# Side-chain replacements in a minibinder for an ERAP1_C domain-containing protein

The target is an ERAP1_C domain-containing protein from Rhabditida.

Target sequence: MLRSLILGRLAKAGHKPTIEKALAKFAEHVEQKTDLHPDLRQMIYGVVARNAGRDGVQKLQKIFETCGFSEVERNALTAMGQATDPEILAEVYDYAVLKDKVRSQDLITLFAGATATPIGQDFVWEFYQKHLDILIKKFGTVNSSLFQYCLKFAGSQQSSSEFVEKYEVGV

Starting binder: SELRRFVIRVLLIFQDIFGGGSEQLVSFVRQVIKLDMKLKGKDENAIEKIRDFAIDFLKKNGFSEEFIEKVRKILEKL

This is the structural model for those sequences.
Amino acid sequence: MLRSLILGRLAKAGHKPTIEKALAKFAEHVEQKTDLHPDLRQMIYGVVARNAGRDGVQKLQKIFETCGFSEVERNALTAMGQATDPEILAEVYDYAVLKDKVRSQDLITLFAGATATPIGQDFVWEFYQKHLDILIKKFGTVNSSLFQYCLKFAGSQQSSSEFVEKYEVGV
Amino acid sequence: SELRRFVIRVLLIFQDIFGGGSEQLVSFVRQVIKLDMKLKGKDENAIEKIRDFAIDFLKKNGFSEEFIEKVRKILEKL
């Protein structure tokens, strides 16, 4: 836990050795089907989303679709939100929200990942504004908790990990 | 941005007031978002105008003057 937190912070700060090692571990994981250490998976997926472009994000999406384990699905979905290119984020949100490929109860995980970066925070707020009616319909007026949490993420200056912990068991 | 933070806080306060399943909350959220998009970057008094809209919304929805004044004081501190 402490080691993954430190490595995560180093990678977000642009520490090249940490980034390169995480990318290598991910490539090994995908190509050789080796397991990632559970404590490092979220950090490694995050590095991929932020540093490996569209190809990296598409590999995370495939993991989300095919892995069969809810913890790994949440890790991949969280990381997909951490993409730093607005065009890639638009593709992720089109897939997840507009094409309805991610369950409404799991969308909070995607939004939480996006608030890990300033670009993601700006994107989520603009997406929320542009697609407000779709989001209200998906979260419904009868489920105000989801609406409230999505609103907090859309404008949040809070850590996204705090919100992910709240939704470990779903809404 | 200061405007974004203010808008989010207003919306969360009104969610507490009306409850998440309220058609009044949905209407309020839509109108505030439209107002924010119209005013951001174009009107230096955007915060005041959104606060005034929020207070007027309470008046139009039948809240007592005592309650409205409490909310006004909260919104002035945001």
């Amino acid at each position: 836990m402490l080691r993954s937190l430190i490595l995560g912070r180093l990678a977000k700060a642009g520490h090249k050795p940490t980034i390169e090692k995480a990318l290598a571990k991910f490539a090994e994981h995908v190509e050789q089907k080796t397991d990632l250490h559970p404590d490092l998976r979220q950090m490694i997926y995050g590095v991929v989303a932020r540093n490996a472009g569209r190809d990296g994000v598409q590999k995370l999406q495939k993991i989300f679709e095919t892995c069969g384990f809810s913890e790994v699905e949440r890790n991949a979905l969280t990381a997909m939100g951490q993409a730093t290119d607005p065009e890639i984020l638009a593709e992720v949100y089109d897939y997840a929200v507009l094409k309805d490929k991610v369950r409404s109860q799991d969308l909070i995980t995607l939004f939480a990942g996006a608030t890990a970066t300033p670009i993601g925070q700006d994107f989520v707020w603009e997406f929320y504004q542009k697609h407000l009616d779709i989001l209200i319909k998906k979260f419904g007026t009868v489920n105000s908790s989801l609406f409230q949490y999505c609103l907090k993420f859309a404008g949040s200056q809070q850590s996204s990990s705090e919100f992910v912990e709240k939704y470990e068991v779903g809404v | 941005s200061e405007l974004r933070r203010f808008v989010i806080r207003v919306l969360l306060i009104f969610q507490d007031i009306f409850g998440g399943g309220s058609e009044q909350l949905v209407s309020f959220v839509r109108q505030v978002i439209k107002l924010d998009m119209k005013l951001k970057g174009k009107d230096e008094n955007a915060i005041e105008k959104i606060r005034d809209f929020a207070i007027d919304f309470l008046k139009k929805n039948g809240f007592s003057e005592e309650f409205i004044e409490k909310v006004r004081k909260i919104l002035e501190k945001l």

All structures and outcomes here are computed predictions, not measurements.

## Q15->N, G20->A, R30->L

Problem: Against the starting binder, the first reference, what verdict would you give these binder replacements?

Solution: Unfavourable; predicted binding goes down, and no reliable pose emerges. In the reference, helix 1's Q15 rests against target Q148, loop residue G20 grazes target S144, and helix 2's R30 forms a salt bridge with target D133. Leucine cannot pair with that charge, a plausible cost.

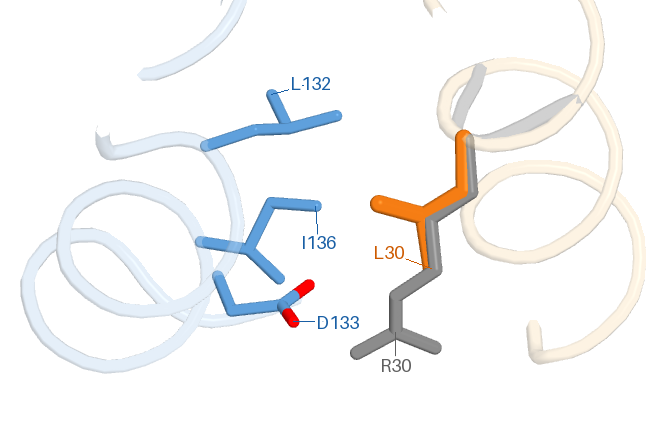
R30->L overlaid on the reference pose near target L132, D133 and I136, with the old side chain gray, the new orange and the target blue. Here and below, any dashes link polar atoms that lie close in one sampled model; the discussion ignores those that don't recur across predictions.

## G20->F, R30->M, D36->R

Problem: Would this candidate be preferred for engaging the target?

Solution: No, the reference is predicted to bind better. The candidate cannot be placed with confidence. Methionine lacks the charge for target D133, arginine replaces helix 2's hydrogen-bond partner for target Q129, and phenylalanine may crowd the loop.

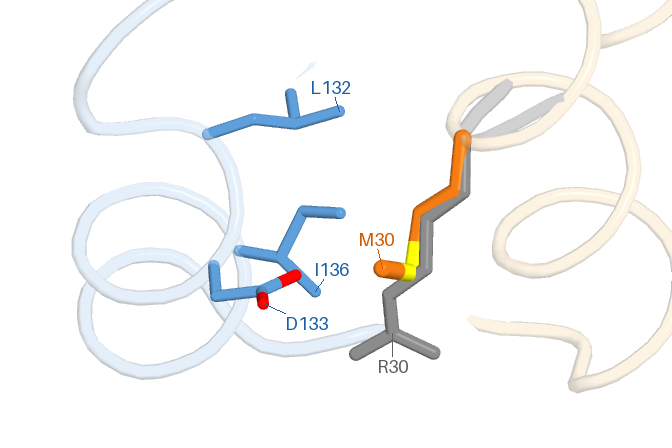
R30->M overlaid on the reference pose near target L132, D133 and I136.

## L11->Y, L12->N, I33->H

Problem: How does this candidate compare with the reference in predicted affinity?

Solution: It falls short, with no dependable pose. Both helix 1 leucines cover target L151, while helix 2's I33 lies against target W125, Q129 and L132. More polar side chains throughout this largely greasy patch probably weaken packing.

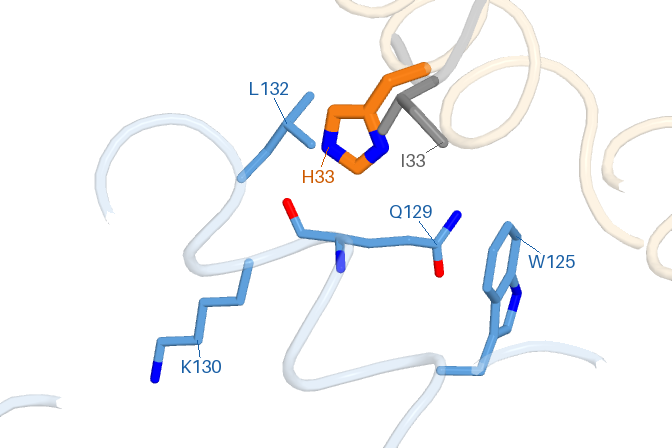
I33->H overlaid on the reference pose near target W125, Q129 and L132.

## V26->Y, R30->L, I33->V

Problem: How would you describe the impact on binding?

Solution: Negative, most likely; the modelled pose is uncertain. On helix 2, tyrosine may be too large where V26 meets target I136 and T141, valine shortens position 33, and the charge facing target D133 disappears again.

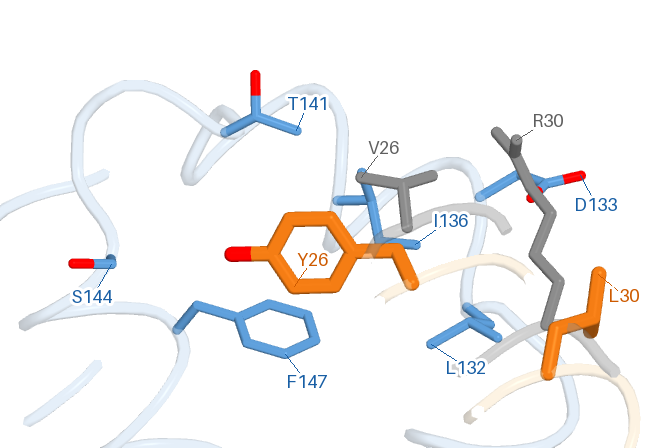
V26->Y and R30->L overlaid on the reference pose near target D133, I136 and T141.

## R5->L, R30->F, D36->P

Problem: Which direction does predicted affinity move?

Solution: Downward, without a trustworthy pose. Helix 1's R5 only brushes target Q157, so likelier causes are losing the charge opposite target D133 and putting proline, a helix breaker, opposite target Q129.

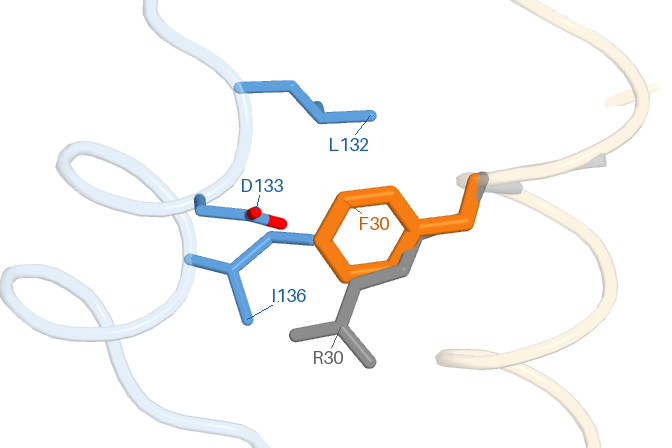
R30->F overlaid on the reference pose near target L132, D133 and I136.

## I8->V, R9->H, L11->Q

Problem: Keep or toss, binding-wise?

Solution: Keep; predicted binding improves, making this the reference. Along helix 1, V8 retains target W125 but leaves G155, and H9 reaches target F163 where arginine had no steady partner. Q11 still touches target L151 and adds a hydrogen bond to Y128, suggesting that a polar tip suits this spot. Binder I33 also gains target Y128, while binder K40 loses its hydrogen bond to target Q129. No single replacement can claim the gain.

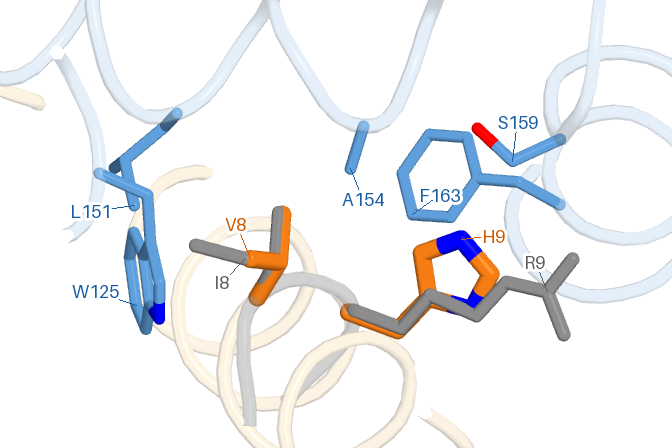
I8->V and R9->H near target W125, L151 and F163, with the earlier binder overlaid on the new pose.

## Q11->M, E23->Y, V29->I

Problem: What verdict would you give this candidate?

Solution: Unfavourable; predicted binding drops. M11 lies against target W125 and L151 but cannot keep the hydrogen bond to Y128. On helix 2, I29 adds target F147 to L132, and position 23 stays unengaged. The lost bond may outweigh the extra packing.

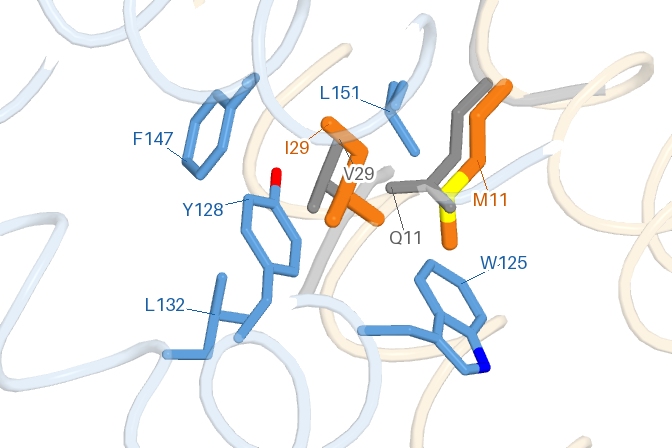
Q11->M and V29->I near target W125, Y128, L132, F147 and L151.

## I13->L, S22->A, I74->Y

Problem: Would this candidate be preferred over the reference?

Solution: No, the reference is predicted to bind far better, and the candidate finds no convincing pose. Helix 1's I13 touches target Y167, loop residue S22 has no steady partner, and helix 4's I74 skims target K166 and V169. A bulky tyrosine there might disturb the interface or the binder's fold.

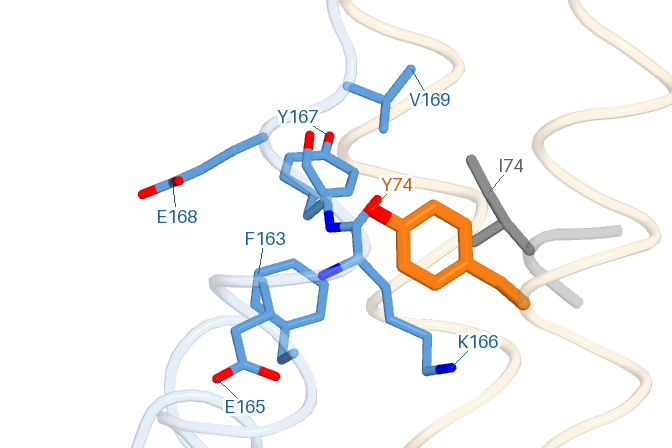
I74->Y overlaid on the reference pose near target K166, Y167 and V169.

## H9->R, L12->A, V29->A

Problem: How does this candidate's predicted affinity compare?

Solution: It falls far short, and its placement is unreliable. Alanines probably leave gaps where L12 covers target L151 and F163 and where V29 meets target L132. The histidine touching target F163 goes too.

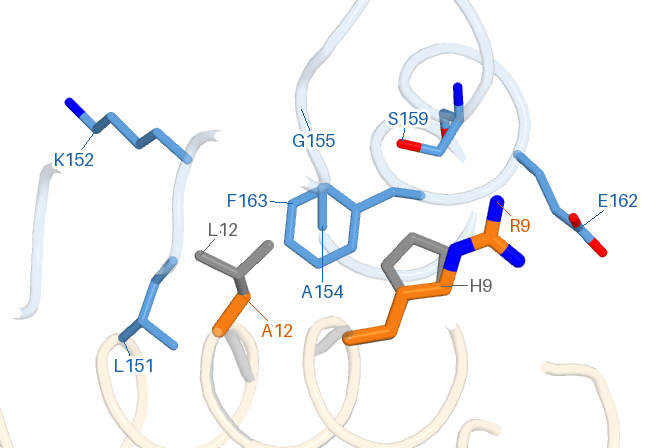
L12->A and H9->R overlaid on the reference pose near target L151, K152 and F163.

## D16->Q, V26->I, D36->N

Problem: What is the impact on binding?

Solution: Positive, by prediction, and this becomes the reference. Helix 1's position 16 still only grazes the target around Y167, I26 keeps target I136, and N36 keeps the hydrogen bond to target Q129. Binder L12 and I17 gain target V164 and V169 respectively, and binder K40 forms a salt bridge with target E126. Shedding two negative charges may help near an acidic surface.

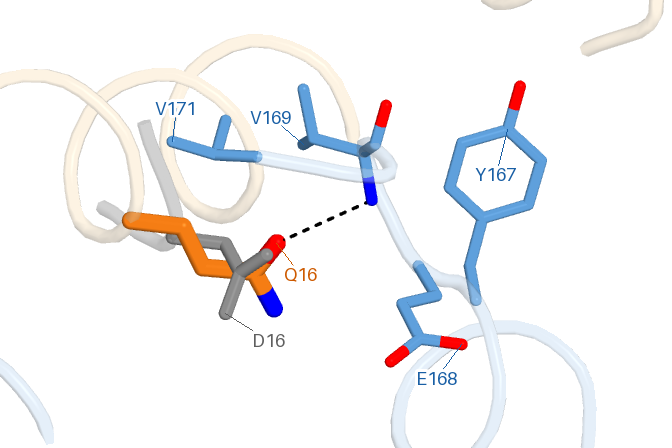
D16->Q near target Y167, E168, V169 and V171.

## Q11->R, I17->M

Problem: Which way does predicted affinity move?

Solution: Sharply downward, leaving no credible pose. Arginine may be too long and too charged for Q11's place between target Y128 and L151. Methionine also alters helix 1's contact with target V169, so blame is uncertain.

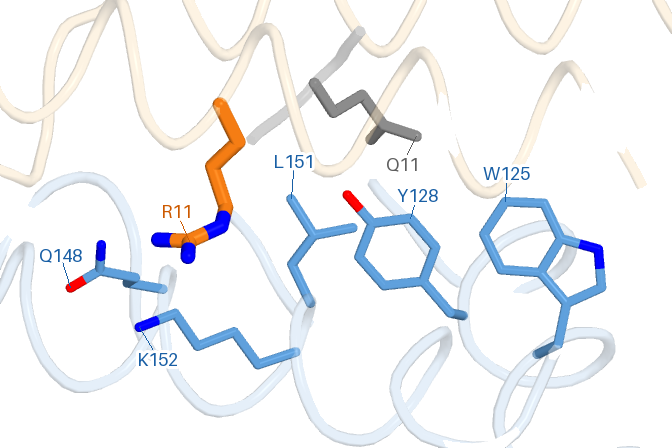
Q11->R overlaid on the reference pose near target W125, Y128 and L151.

## S1->K, R4->I, I26->E

Problem: For binding, keep or toss?

Solution: Toss; predicted binding worsens greatly. Helix 1's position 4 retains target W125 but loses Q158, the D122 salt bridge and hydrogen bonds to the backbone of Q121 and A154. Position 1 loses its backbone hydrogen bond to target Q158, and E26 sets a charge against hydrophobic target I136. New hydrogen bonds from binder Q15 and G19 to target V142 and N143 apparently cannot compensate.

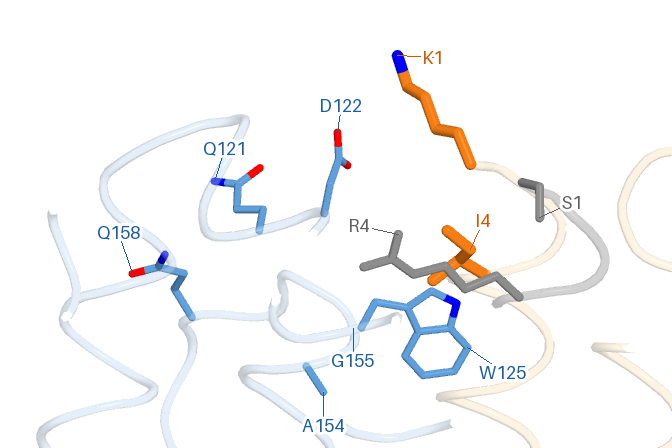
R4->I and S1->K near target Q121, D122, W125 and Q158.

## V29->A, I74->L

Problem: What verdict does this pair earn?

Solution: Strongly unfavourable; predicted binding plunges. V29 sits against target L132 and F147, whereas alanine scarcely reaches L132. Position 74 loses target Y167. Binder L12 trades target V164 for Q148, and binder L78 leaves target F163. Thinner hydrophobic packing is the likely explanation.

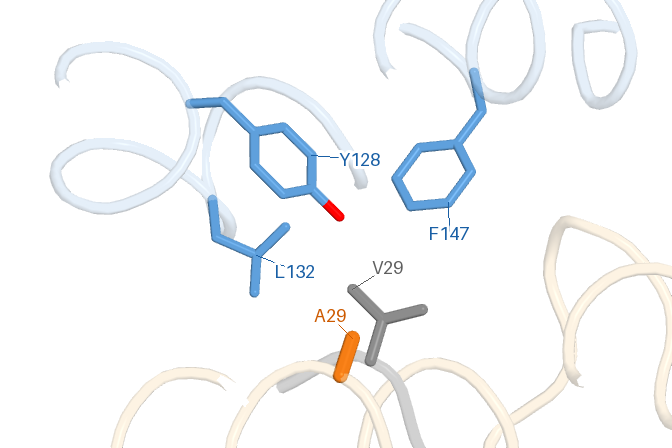
V29->A near target Y128, L132 and F147.

## S1->T, Q16->R, L78->V

Problem: Would this candidate be preferred for engaging the target?

Solution: No; neither is predicted to bind appreciably better, so the reference stays. The binder's two ends lose their contacts with target Q158 and F163, and position 16 loses its faint touch around target Y167. These contacts appear dispensable here.

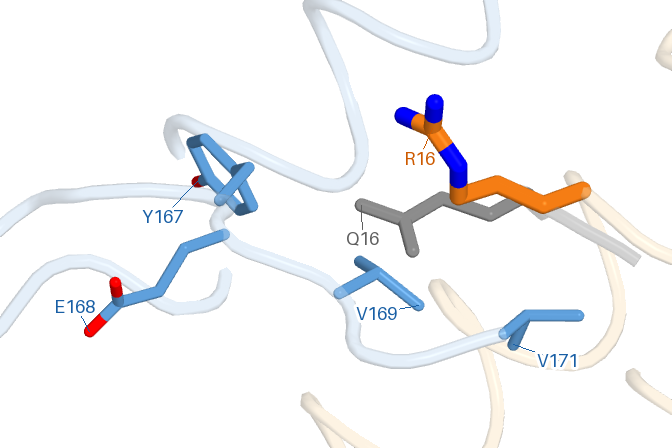
Q16->R near target Y167, E168, V169 and V171.

## R4->A, F67->M, K70->Y

Problem: How does predicted affinity compare with the reference?

Solution: It matches closely, and the reference stands. A4 keeps only target Q158, and helix 4's position 67 loses target V169 and V171. However, Y70 improves on lysine's glancing contact, lying against target V169 and hydrogen-bonding to the E168 backbone, while binder V8 gains target Q158. Either gains offset losses or R4 matters less than its contacts suggest.

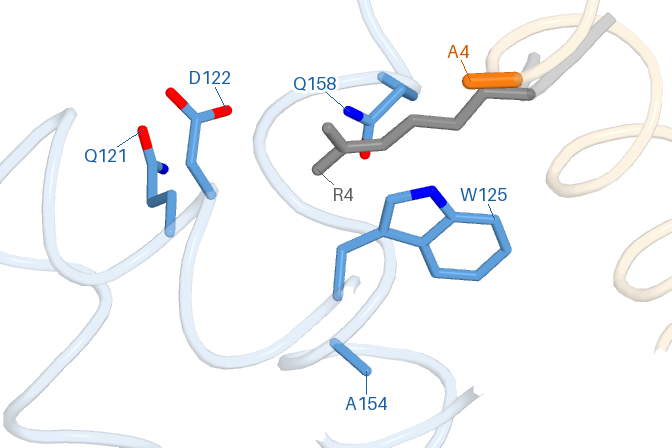
R4->A near target Q121, D122, W125 and Q158.

## K40->F, F67->L, L78->F

Problem: How would you describe the effect on binding?

Solution: Negligible, by prediction; the reference is unchanged. The loop's salt bridge to target E126 disappears, as do position 67's contacts with target V169 and V171 and position 78's with target F163. Binder L12 leaves target V164. Possibly in compensation, binder V8 gains target L151 and binder Q15 hydrogen-bonds to target Q148.

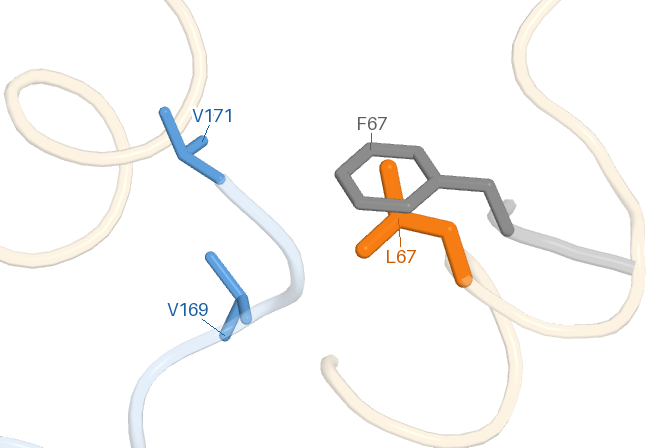
F67->L near target V169 and V171.

## Q15->M, I17->V

Problem: Which direction does predicted affinity take?

Solution: Upward, making this the reference. Where glutamine touches only target Q148, M15 spreads across V142, N143, F147, Q148 and L151. V17 loses target V169, while binder V8 and L12 gain target L151 and Q148 respectively. Flexible, nonpolar methionine plausibly fills this patch better, though it is not tested alone.

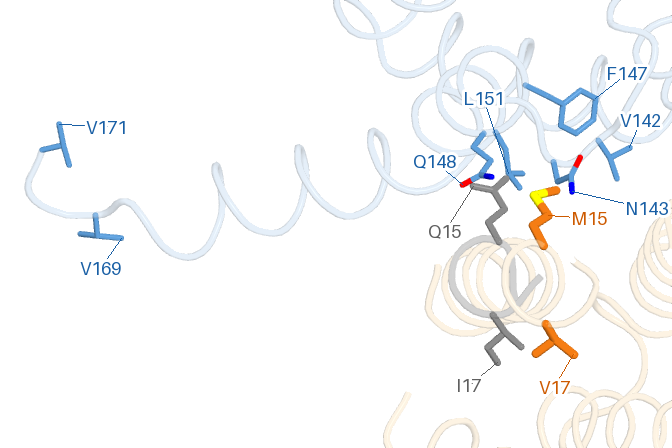
Q15->M and I17->V near target V142, F147, Q148, L151 and V169.

## I13->L, V29->L, F67->I

Problem: Keep or toss, as far as binding goes?

Solution: Keep; predicted binding improves. L13 and I67 reach target Y167 and V171 respectively, from positions without steady contacts in the current reference. L29 shifts from target L132 to V142. Binder R5 and V8 gain target Q157, and binder H9 hydrogen-bonds to target Y167. Reshaped hydrophobic side chains may seat the binder better. I13->L also appears in an earlier, much poorer candidate, so its partners or context probably explain that result.

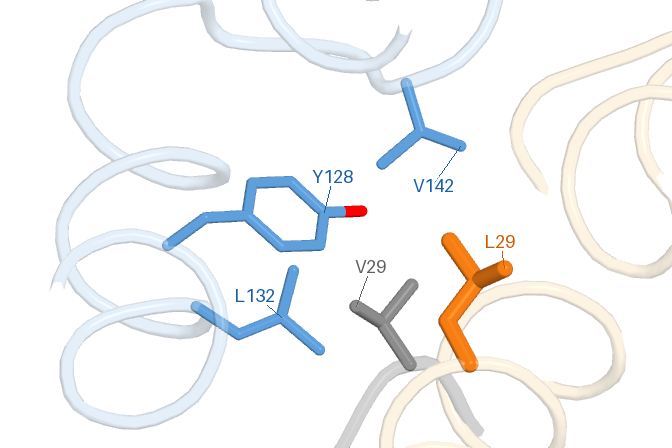
V29->L near target Y128, L132 and V142.

## What the target wants from a binder

The last candidate is the best overall, with a confidently modelled interface and far better predicted binding than the start.

Final binder: SELRRFVVHVQLLFMQVFGGGSEQLISFLRQVIKLNMKLKGKDENAIEKIRDFAIDFLKKNGFSEEIIEKVRKILEKL

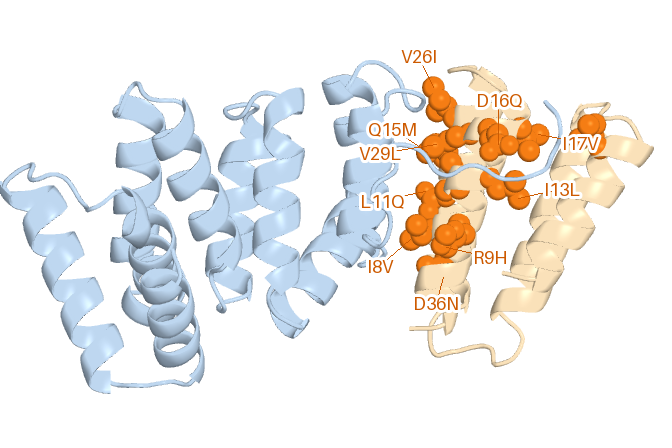
The final complex, with the target pale blue, the binder pale orange and side chains that differ from the start as orange spheres.

The predictions favour a largely hydrophobic face on helices 1 and 2, though grouped replacements leave individual contributions uncertain. On helix 1, that means valines at 7 and 8 against target W125, leucine at 12 against target L151 and Y167, and methionine at 15 against target F147 and Q148. On helix 2, it means isoleucine or leucine at 26, 29 and 33, covering target I136, V142 and L132. Binder L13, V17, I67 and I74 extend this face along target Y167 to V171.

The favoured polar partners are binder Q11 for target Y128, H9 for target Y167, N36 for target Q129, and R30 for target D133; every candidate lacking R30 fares worse. The salt bridges from binder R4 and K40 look more negotiable.

The predictions argue against alanine at 12 or 29, a charge at 11 or 26, proline within helix 2, and replacing I33 or I74, each seen only alongside other changes.